The antibody Fv described here covers a mixed surface on a BrnT family toxin. Strands there display aromatic and aliphatic side chains, flanked by an acidic loop and a helical region rich in arginine and lysine.

Target sequence: MKIEFDEEKRQRTLADRGLDFADATLVFDGPKFTVLDDREDYGEERFLTLGYLGDRLVAIIWTPRGAARRVISMRKCIDRERRKFRRFVGRSG

Starting design: VH: EVQLVESGGGLVKPGGSLRLSCAASGFTSDYYLDHWVRQTPEKRLEWVATIYNKGSRKYFPDSVKGRFTISRDNAKNSLYLQMNSLRAEDTAVYYCARTVYPDRDSFDDIEIVWGQGTTVTVSS VL: DIVMTQTPLSLSVTPGQPASISCKSSQRRQLVNNPGFVNWYLQKPGQSPQLLIYYGFNRASGVPDRFSGSGSGTDFTLKISRVEAEDVGVYYCMQTLQYPRTFGGGTKVEIK

Computed backbone of the complex, before any changes:
């Protein structure tokens, strides 16, 4: 899967949060949950994906670009999101 | 308590125009989007329009695109559907609905609130 | 446009018995393999539609646990484990994957 992103934003997110947009393929290729992100008016269609990067549960906002996915943001999930994620992908552990 | 109340339905001739209103009250979240959905005499539900809370994105199906417009007045907490060039197949009960997110960061605990509907009849 | 094909058209159920309603999407893209793109609504007699299930299997606030949603691929199911008199009405699925948003044709549930 091809990934796109703004390089300056990638560097800021890596510095501020320890999360690298380039690693989004690892999240997209693993156990995950995706919904349409209608929480705000972004001016474009966006998706929210929850999944693992290592043992961290992360949230990725992204938008389609043909066959590629443009990563807009990446952050660590909050406790409420972790609880919901378990329901979507099962509970064995 | 949250509430949506539609008004402005009525009888109109083919080719005519009608403006529907939806008044919202009791909502506390700033994270929402608004819809018009209609129910035909055959009881089918058809999505008609969506407007995002800041109004930069609006969506319509091909069946009404170019004839209907959706707008909002945030000062009045009101949603509008302007319907032009009306056709017999536009006859329906028109509902407004709001999808409400509890905050900017949540994807759960979604509420979808519907109004009671207003009837539009397009007939000679 | 995504067509949502809902079956059966009507269902007559003895109180206390299970009911199952099917909704099938015409969309076959791999993104749909995640079931988070279907909502279910109930319209009780004389009322507006109300949300039952969002994101495929999440119950809306106040919805009893006898209602459950599931799905995989293009196939989505609403189950009522024990039908009660208050469950009568017309059930609709709706896809939220893309615009235009589209509903299934409805399933009327009655008590016999």
């Amino acid at each position: 899967m091809k990934i796109e992103f703004d390089e300056e934003k990638r560097q800021r997110t890596l510095a501020d949060r320890g999360l690298d947009f380039a690693d989004a393929t690892l999240v997209f290729d693993g156990p995950k949950f995706t919904v349409l992100d209608d929480r705000e008016d972004y001016g474009e269609e966006r998706f929210l994906t929850l999944g693992y990067l290592g043992d961290r549960l992360v949230a990725i906002i992204w938008t389609p670009r043909g066959a590629a996915r443009r990563v807009i943001s990446m952050r660590k999930c909050i406790d409420r999101e972790r609880r919901k994620f378990r329901r979507f992908v099962g509970r064995s552990g | 308590e949250v509430q949506l109340v539609e008004s402005g339905g009525g009888l109109v001739k083919p080719g005519g125009s009608l403006r529907l209103s939806c008044a919202a009250s009791g909502f506390t979240s700033d994270y929402y989007l608004d819809h018009w959905v209609r129910q035909t005499p055959e009881k089918r539900l058809e999505w008609v329009a969506t407007i995002y809370n800041k109004g930069s994105r609006k969506y319509f199906p091909d069946s009404v695109k170019g004839r209907f417009t959706i707008s909002r007045d945030n000062a009045k907490n009101s949603l509008y559907l302007q319907m032009n060039s009306l056709r017999a197949e536009d006859t329906a009960v028109y509902y407004c609905a709001r999808t409400v997110y509890p905050d900017r960061d949540s994807f759960d605990d979604i509420e979808i609130v519907w109004g009671q509907g207003t009837t539009v009849t397009v007939s000679s | 446009d995504i067509v949502m094909t809902q079956t059966p058209l009507s269902l007559s159920v003895t109180p206390g018995q299970p009911a199952s309603i099917s909704c099938k999407s015409s969309q076959r893209r791999q993104l749909v393999n995640n079931p988070g793109f279907v909502n279910w609504y109930l319209q009780k007699p004389g009322q507006s539609p109300q949300l039952l299930i969002y994101y495929g299997f999440n119950r809306a606030s106040g919805v009893p646990d006898r209602f459950s949603g599931s799905g995989s691929g293009t196939d989505f199911t609403l189950k009522i484990s024990r039908v009660e008199a208050e469950d009568v009405g017309v059930y609709y699925c709706m896809q939220t994957l893309q615009y235009p948003r589209t509903f299934g044709g409805g399933t009327k549930v009655e008590i016999k």

All the structures and binding outcomes that follow come from computation, and none has been measured. Numbering is sequential along each chain, and binder residues are marked heavy or light.

At the start, heavy Y31, Y52, R57 and Y101 meet the target's acidic loop around D38 and D41. Heavy F107 and light F37 and Y55 lie against the strands, while heavy D108 and D109 pair with basic residues of the helical region. The starting design serves as the current lead until a mutant improves on it.

## Mutant 1: heavy 105

With heavy D105G, computed binding goes up. The backbone at this CDR-H3 position switches its hydrogen bond from target R39 to R75, and light R29 gains a salt bridge with target E45. Glycine allows backbone angles that other residues disfavor, so it may let the loop settle more comfortably. This mutant becomes the current lead.

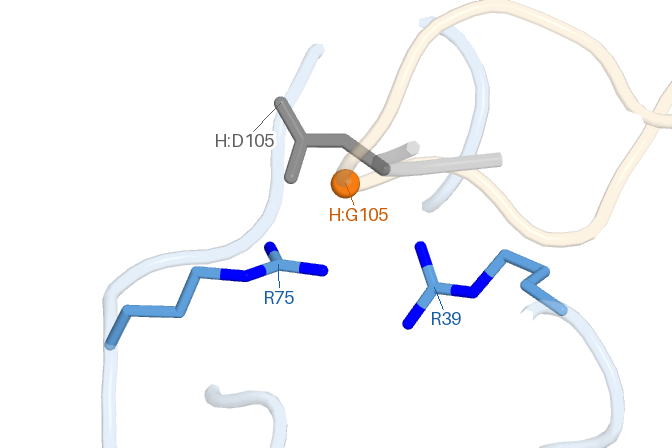
Heavy D105G near target R39 and R75, with the old side chain gray, the new one orange and target residues blue. These views use one predicted model apiece and draw its polar contacts as dashes; a bond that most other predictions lack is treated as absent in the text.

## Mutant 2: heavy 52

Heavy Y52S gives a far poorer predicted binder and is discarded. The CDR-H2 tyrosine hydrogen-bonds to target D38 and rests against D38, E40 and D41, whereas the mutant cannot be placed reliably on the target. Serine keeps a hydroxyl but probably lacks both the reach and the broad surface that the ring provides.

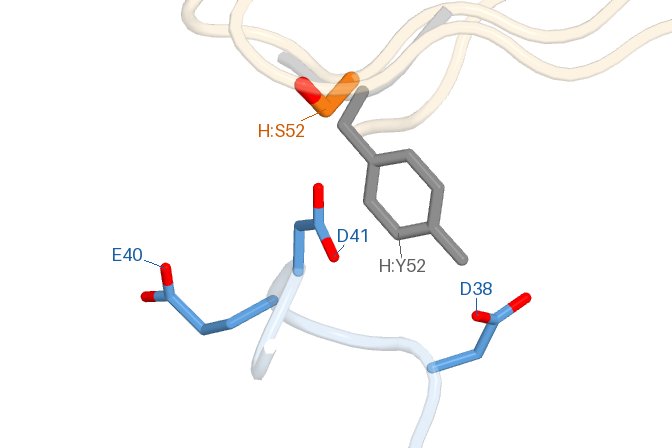
Heavy Y52S, overlaid on the earlier design's pose, beside target D38, E40 and D41.

## Mutant 3: heavy 107 and 112, light 33

Heavy F107E + heavy I112V + light N33D is predicted to destabilize the complex greatly, so the current lead stays. Of the original residues, only heavy F107 makes steady contact, fitting against target F33, L50, E81 and K84. No dependable binding mode emerges for the mutant. A carboxylate beside hydrophobic residues and target E81 is a plausible cause, although the three substitutions are not separated.

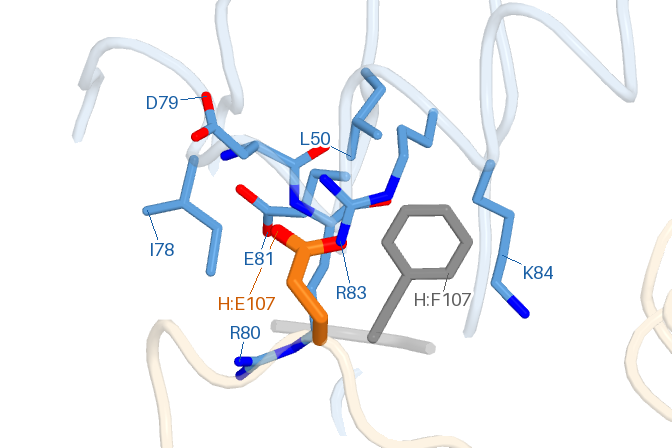
Heavy F107E, overlaid on the earlier pose, among target residues including L50, E81 and K84.

## Mutant 4: heavy 107, light 35

Computed binding goes down sharply with heavy F107E + light P35N, and neither is kept. In the current lead, heavy F107 and light P35 both touch target F33, and the proline also meets target F88. The mutant's placement is uncertain. Both substitutions put polar groups at an aromatic patch, so either could contribute.

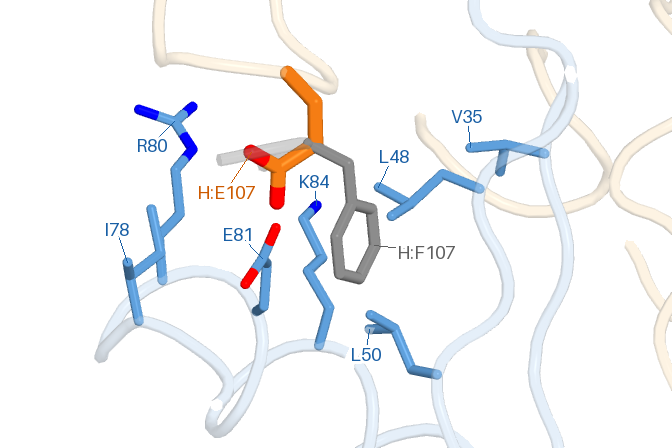
Heavy F107E with target residues including V35, L48, L50 and E81.

## Mutant 5: light 34

Light N34A is a much poorer predicted binder and is set aside. The CDR-L1 asparagine lies against target F33 and T34 and hydrogen-bonds to the backbone of T34. Alanine has no amide to offer. The mutant yields no trustworthy structure of the complex, but the loss suggests that the asparagine helps hold this loop against the strand.

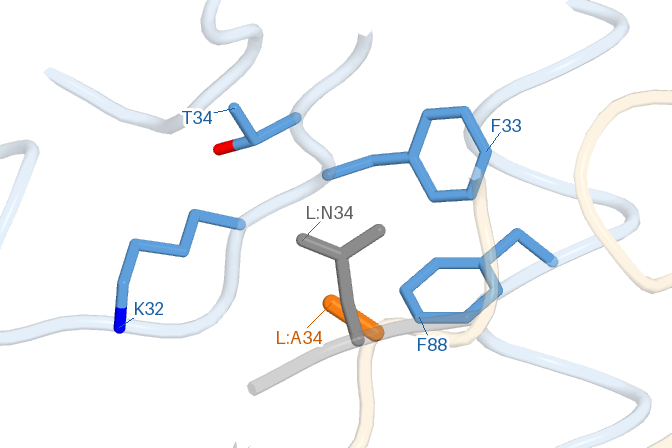
Light N34A, overlaid on the earlier pose, near target K32, F33, T34 and F88.

## Mutant 6: heavy 107, light 33

With heavy F107E + light N33D, computed binding goes down steeply, and the current lead is unchanged. The ring that meets target F33 and L50 is again removed, and no reliable new contacts can be assigned. Light N33 has no steady partner to lose. Comparison with mutant 3 shows that the decline does not require heavy I112V.

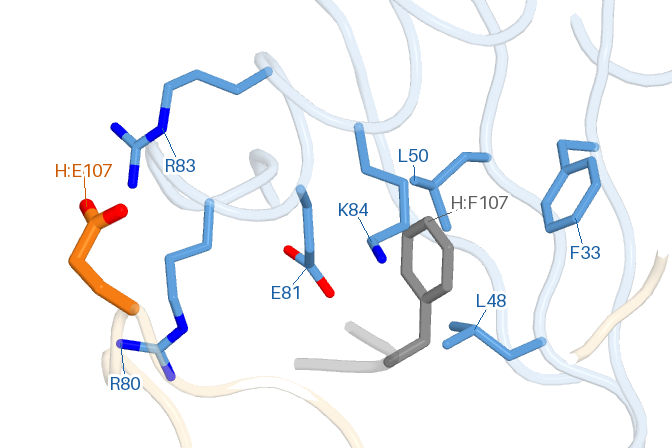
Heavy F107E, overlaid on the earlier pose, near target F33, L48, L50 and E81.

## Mutant 7: heavy 105

Heavy G105N is predicted to destabilize the complex, so glycine stays. The backbone hydrogen bond returns from target R75 to R39, which also bonds to the backbone of heavy R104. Light L31 loses target F47, and light N34 and Y55 lose target F33. Since both aspartate and neutral asparagine trail glycine, size or backbone freedom probably matters more here than charge.

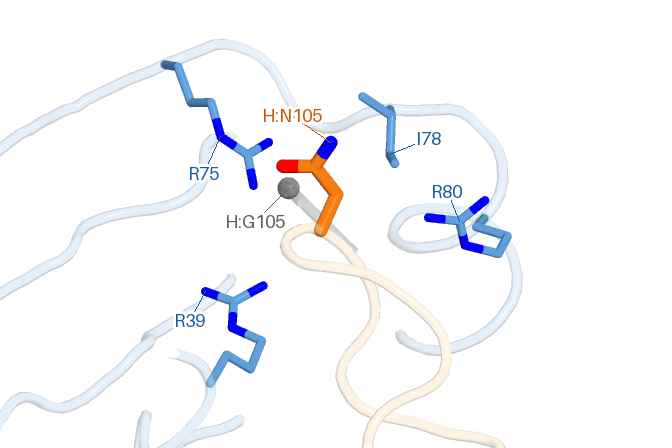
Heavy G105N with target R39, R75, I78 and R80.

## Mutant 8: heavy 54, light 57 and 97

Heavy K54E + light F57Y + light L97H makes a far poorer predicted binder and is dropped. Beforehand, heavy K54 grazes target E40, light F57 sits against target F33 and F88, and light L97 meets target F47. The new arrangement is unresolved. Repulsion from the acidic loop and added polarity against the phenylalanines are both possible causes.

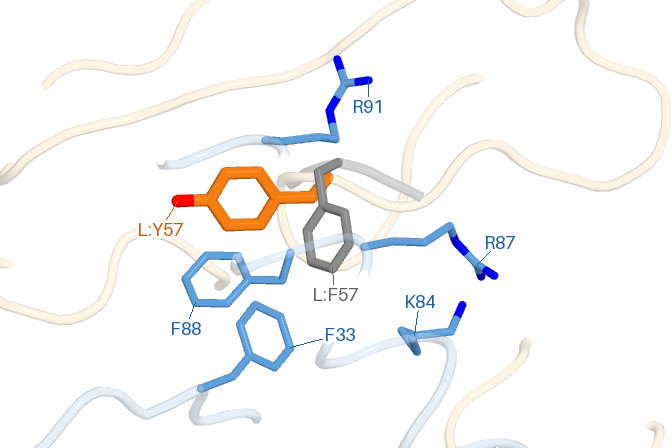
Light F57Y, overlaid on the earlier pose, near target F33, K84, R87, F88 and R91.

## Mutant 9: heavy 104 and 107

Heavy R104D + heavy F107E is predicted to destabilize the complex severely and is not carried forward. Heavy R104 only brushes target R39, whereas heavy F107 is lodged against target F33, L50, E81 and K84. No credible bound geometry is found, though the recurrence of glutamate in such mutants makes it the likelier cause.

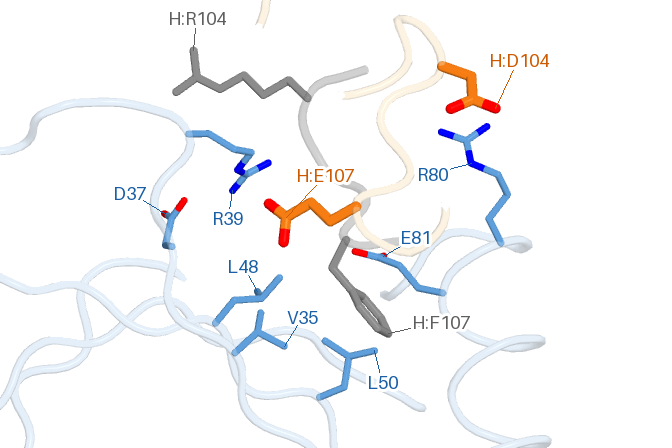
Heavy R104D + heavy F107E, overlaid on the earlier pose, near target R39, L50, R80 and E81.

## Mutant 10: heavy 104 and 107, light 33

Heavy R104D + heavy F107L + light N33D is a better predicted binder and becomes the current lead. Heavy D104 trades a glancing contact with target R39 for a salt bridge with R80. Heavy L107 leaves the phenylalanine's site for target V35, D37, R39 and L48, while light D33 makes no steady contact. Elsewhere, heavy D109 pairs with target K84, the heavy G105 backbone bonds to target R39, and light N58 loses its bond to target K84.

Charge pairing and aliphatic packing may both help, but neither is isolated. Because heavy R104D and light N33D are tolerated here, glutamate looks more clearly responsible for mutants 6 and 9.

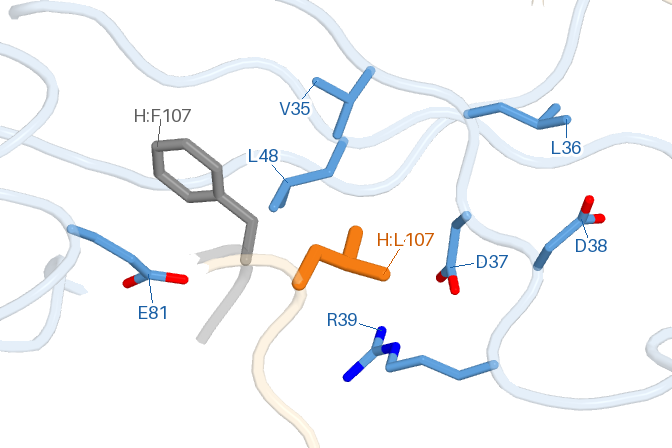
Heavy F107L with target residues including V35, D37, R39 and L48.

## Mutant 11: heavy 107, light 34

Computed binding goes far down with heavy L107E + light N34A, and both are rejected. They remove the leucine lying on target V35 and L48 and the asparagine bonded to the target T34 backbone, leaving no well-defined complex. Light N34A is already damaging alone in mutant 5, so the glutamate's share is unknown.

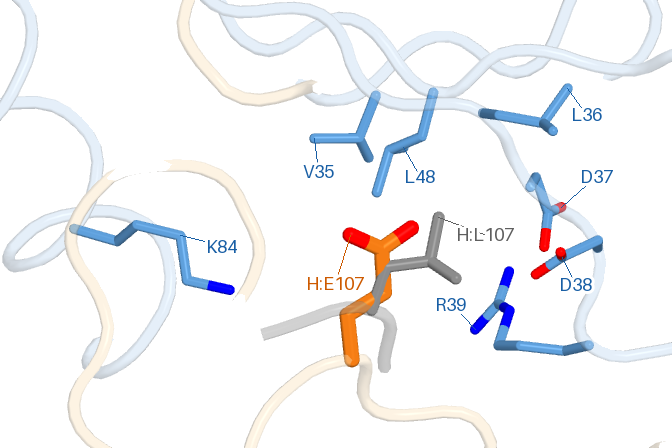
Heavy L107E with target residues including V35, D37, R39 and L48.

## Mutant 12: heavy 56 and 108, light 31

Heavy S56K + heavy D108K + light L31Y is a poorer predicted binder and is not retained. Heavy position 56 loses its backbone hydrogen bond to target D41. Heavy K108 replaces a loosely engaged aspartate and presses against target I78 and R80, bringing positive charges together, while heavy D104 and S106 lose their bonds to that arginine. Light Y31 keeps target W62 and P64, adds F47, and exchanges a backbone bond to R69 for packing. The disrupted polar contacts may outweigh this broader coverage.

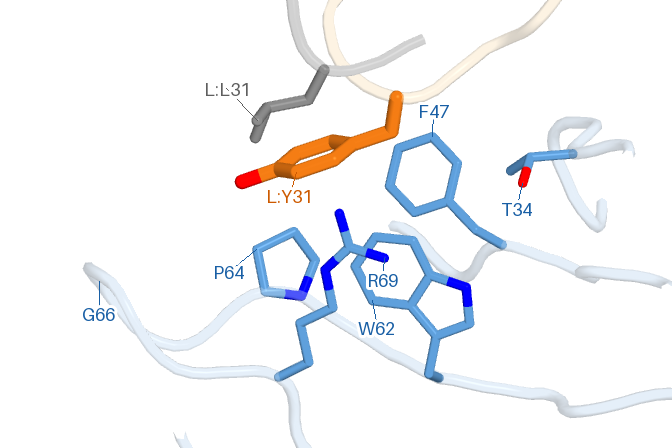
Light L31Y, with the old binder overlaid on the new pose, near target F47, W62, P64 and R69.

## Mutant 13: heavy 106 and 107, light 36

Heavy S106D + heavy L107E + light G36T is predicted to destabilize the complex strongly, and the current lead stands. Heavy S106 hydrogen-bonds to target R80, heavy L107 covers target V35 and L48, and light G36 skims target F33, T34 and V35. The mutant's contacts cannot be established. Glutamate is again suspect, although threonine could crowd the strand and the aspartate's effect is unknown.

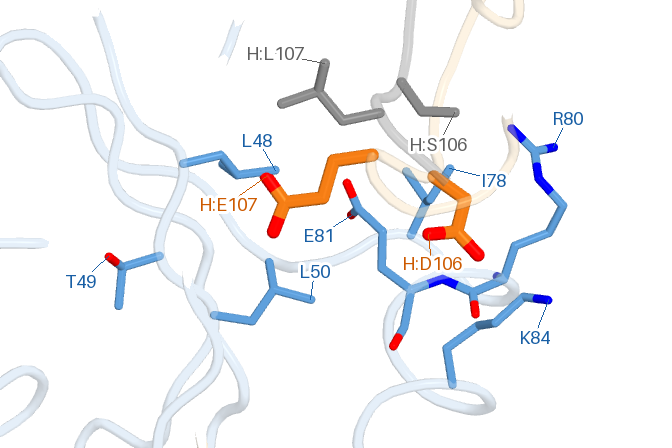
Heavy S106D + heavy L107E, overlaid on the earlier pose, near target L48, L50, R80 and E81.

## Mutant 14: heavy 107 and 108

With heavy L107Q + heavy D108L, computed binding goes up, and the pair joins the current lead. Heavy Q107 stays against target R39, hydrogen-bonds to target R75 and makes a backbone bond to target E81. Heavy L108 replaces the aspartate's marginal contacts by fitting against target F33, L50, E81 and K84, the site once held by heavy F107. Light N58 regains its bond to target K84, although heavy G105 and S106 lose theirs to target R39 and R80, respectively.

The pair appears to divide the work, with leucine covering the hydrophobic patch and glutamine meeting polar neighbors. Neither is tested alone, but the tolerance of glutamine suggests that the trouble with similarly sized glutamate is its charge.

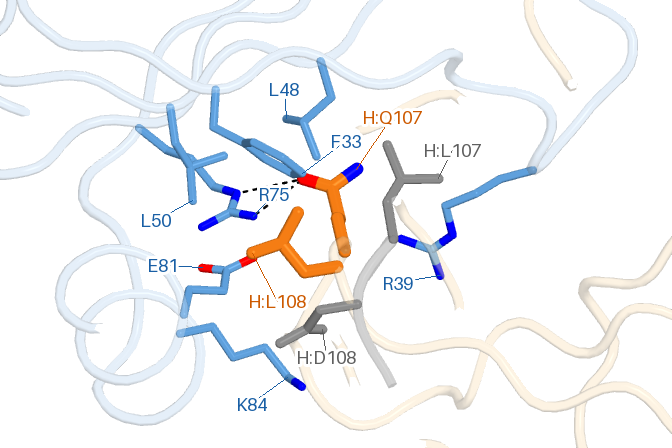
Heavy L107Q + heavy D108L with target residues including F33, R39, L50, R75 and E81.

## Mutant 15: heavy 32

Heavy Y32W leaves computed binding essentially unchanged and is not adopted. Neither ring at this CDR-H1 position makes steady contact with the target, which probably explains the indifference. Heavy Y52 regains packing against target D38 without evident benefit.

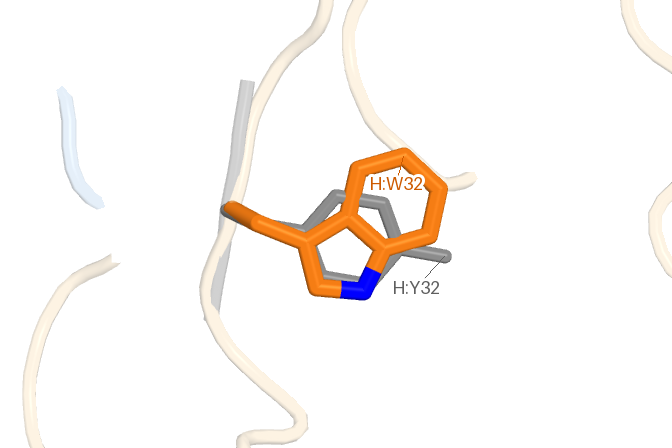
Heavy Y32W, with no target residue close enough to be drawn.

## The resulting design

The best design is mutant 14, which carries heavy R104D + D105G + F107Q + D108L and light N33D. It is a far better predicted binder than the start, with moderate confidence in its modelled interface.

Final design: VH: EVQLVESGGGLVKPGGSLRLSCAASGFTSDYYLDHWVRQTPEKRLEWVATIYNKGSRKYFPDSVKGRFTISRDNAKNSLYLQMNSLRAEDTAVYYCARTVYPDDGSQLDIEIVWGQGTTVTVSS VL: DIVMTQTPLSLSVTPGQPASISCKSSQRRQLVDNPGFVNWYLQKPGQSPQLLIYYGFNRASGVPDRFSGSGSGTDFTLKISRVEAEDVGVYYCMQTLQYPRTFGGGTKVEIK

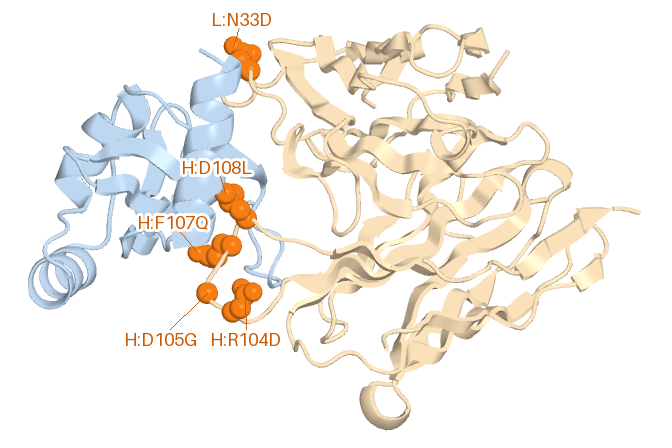
The whole final complex, with the target pale blue, the binder pale orange and side chains that differ from the start as orange spheres.

At the target's acidic loop, the predictions favor tyrosine at heavy 52, alongside heavy R57 and light R101, which pair with target D41 and D38, respectively. Across target F33, V35, F47 and F88, they favor keeping asparagine at light 34 and the nonpolar surfaces of light P35, F37, Y55 and F57.

In CDR-H3, they favor glycine at heavy 105 and aspartates at heavy 104 and 109 facing the basic patch of target R80 and K84. They also favor a hydrophobic side chain at heavy 107 or 108, with the best combination placing neutral glutamine at 107 and leucine at 108.

The predictions argue against shortening heavy Y52 or light N34 and against glutamate at heavy 107, which accompanies a large predicted loss in every combination tried. More tentatively, they advise keeping positive charge away from target R80.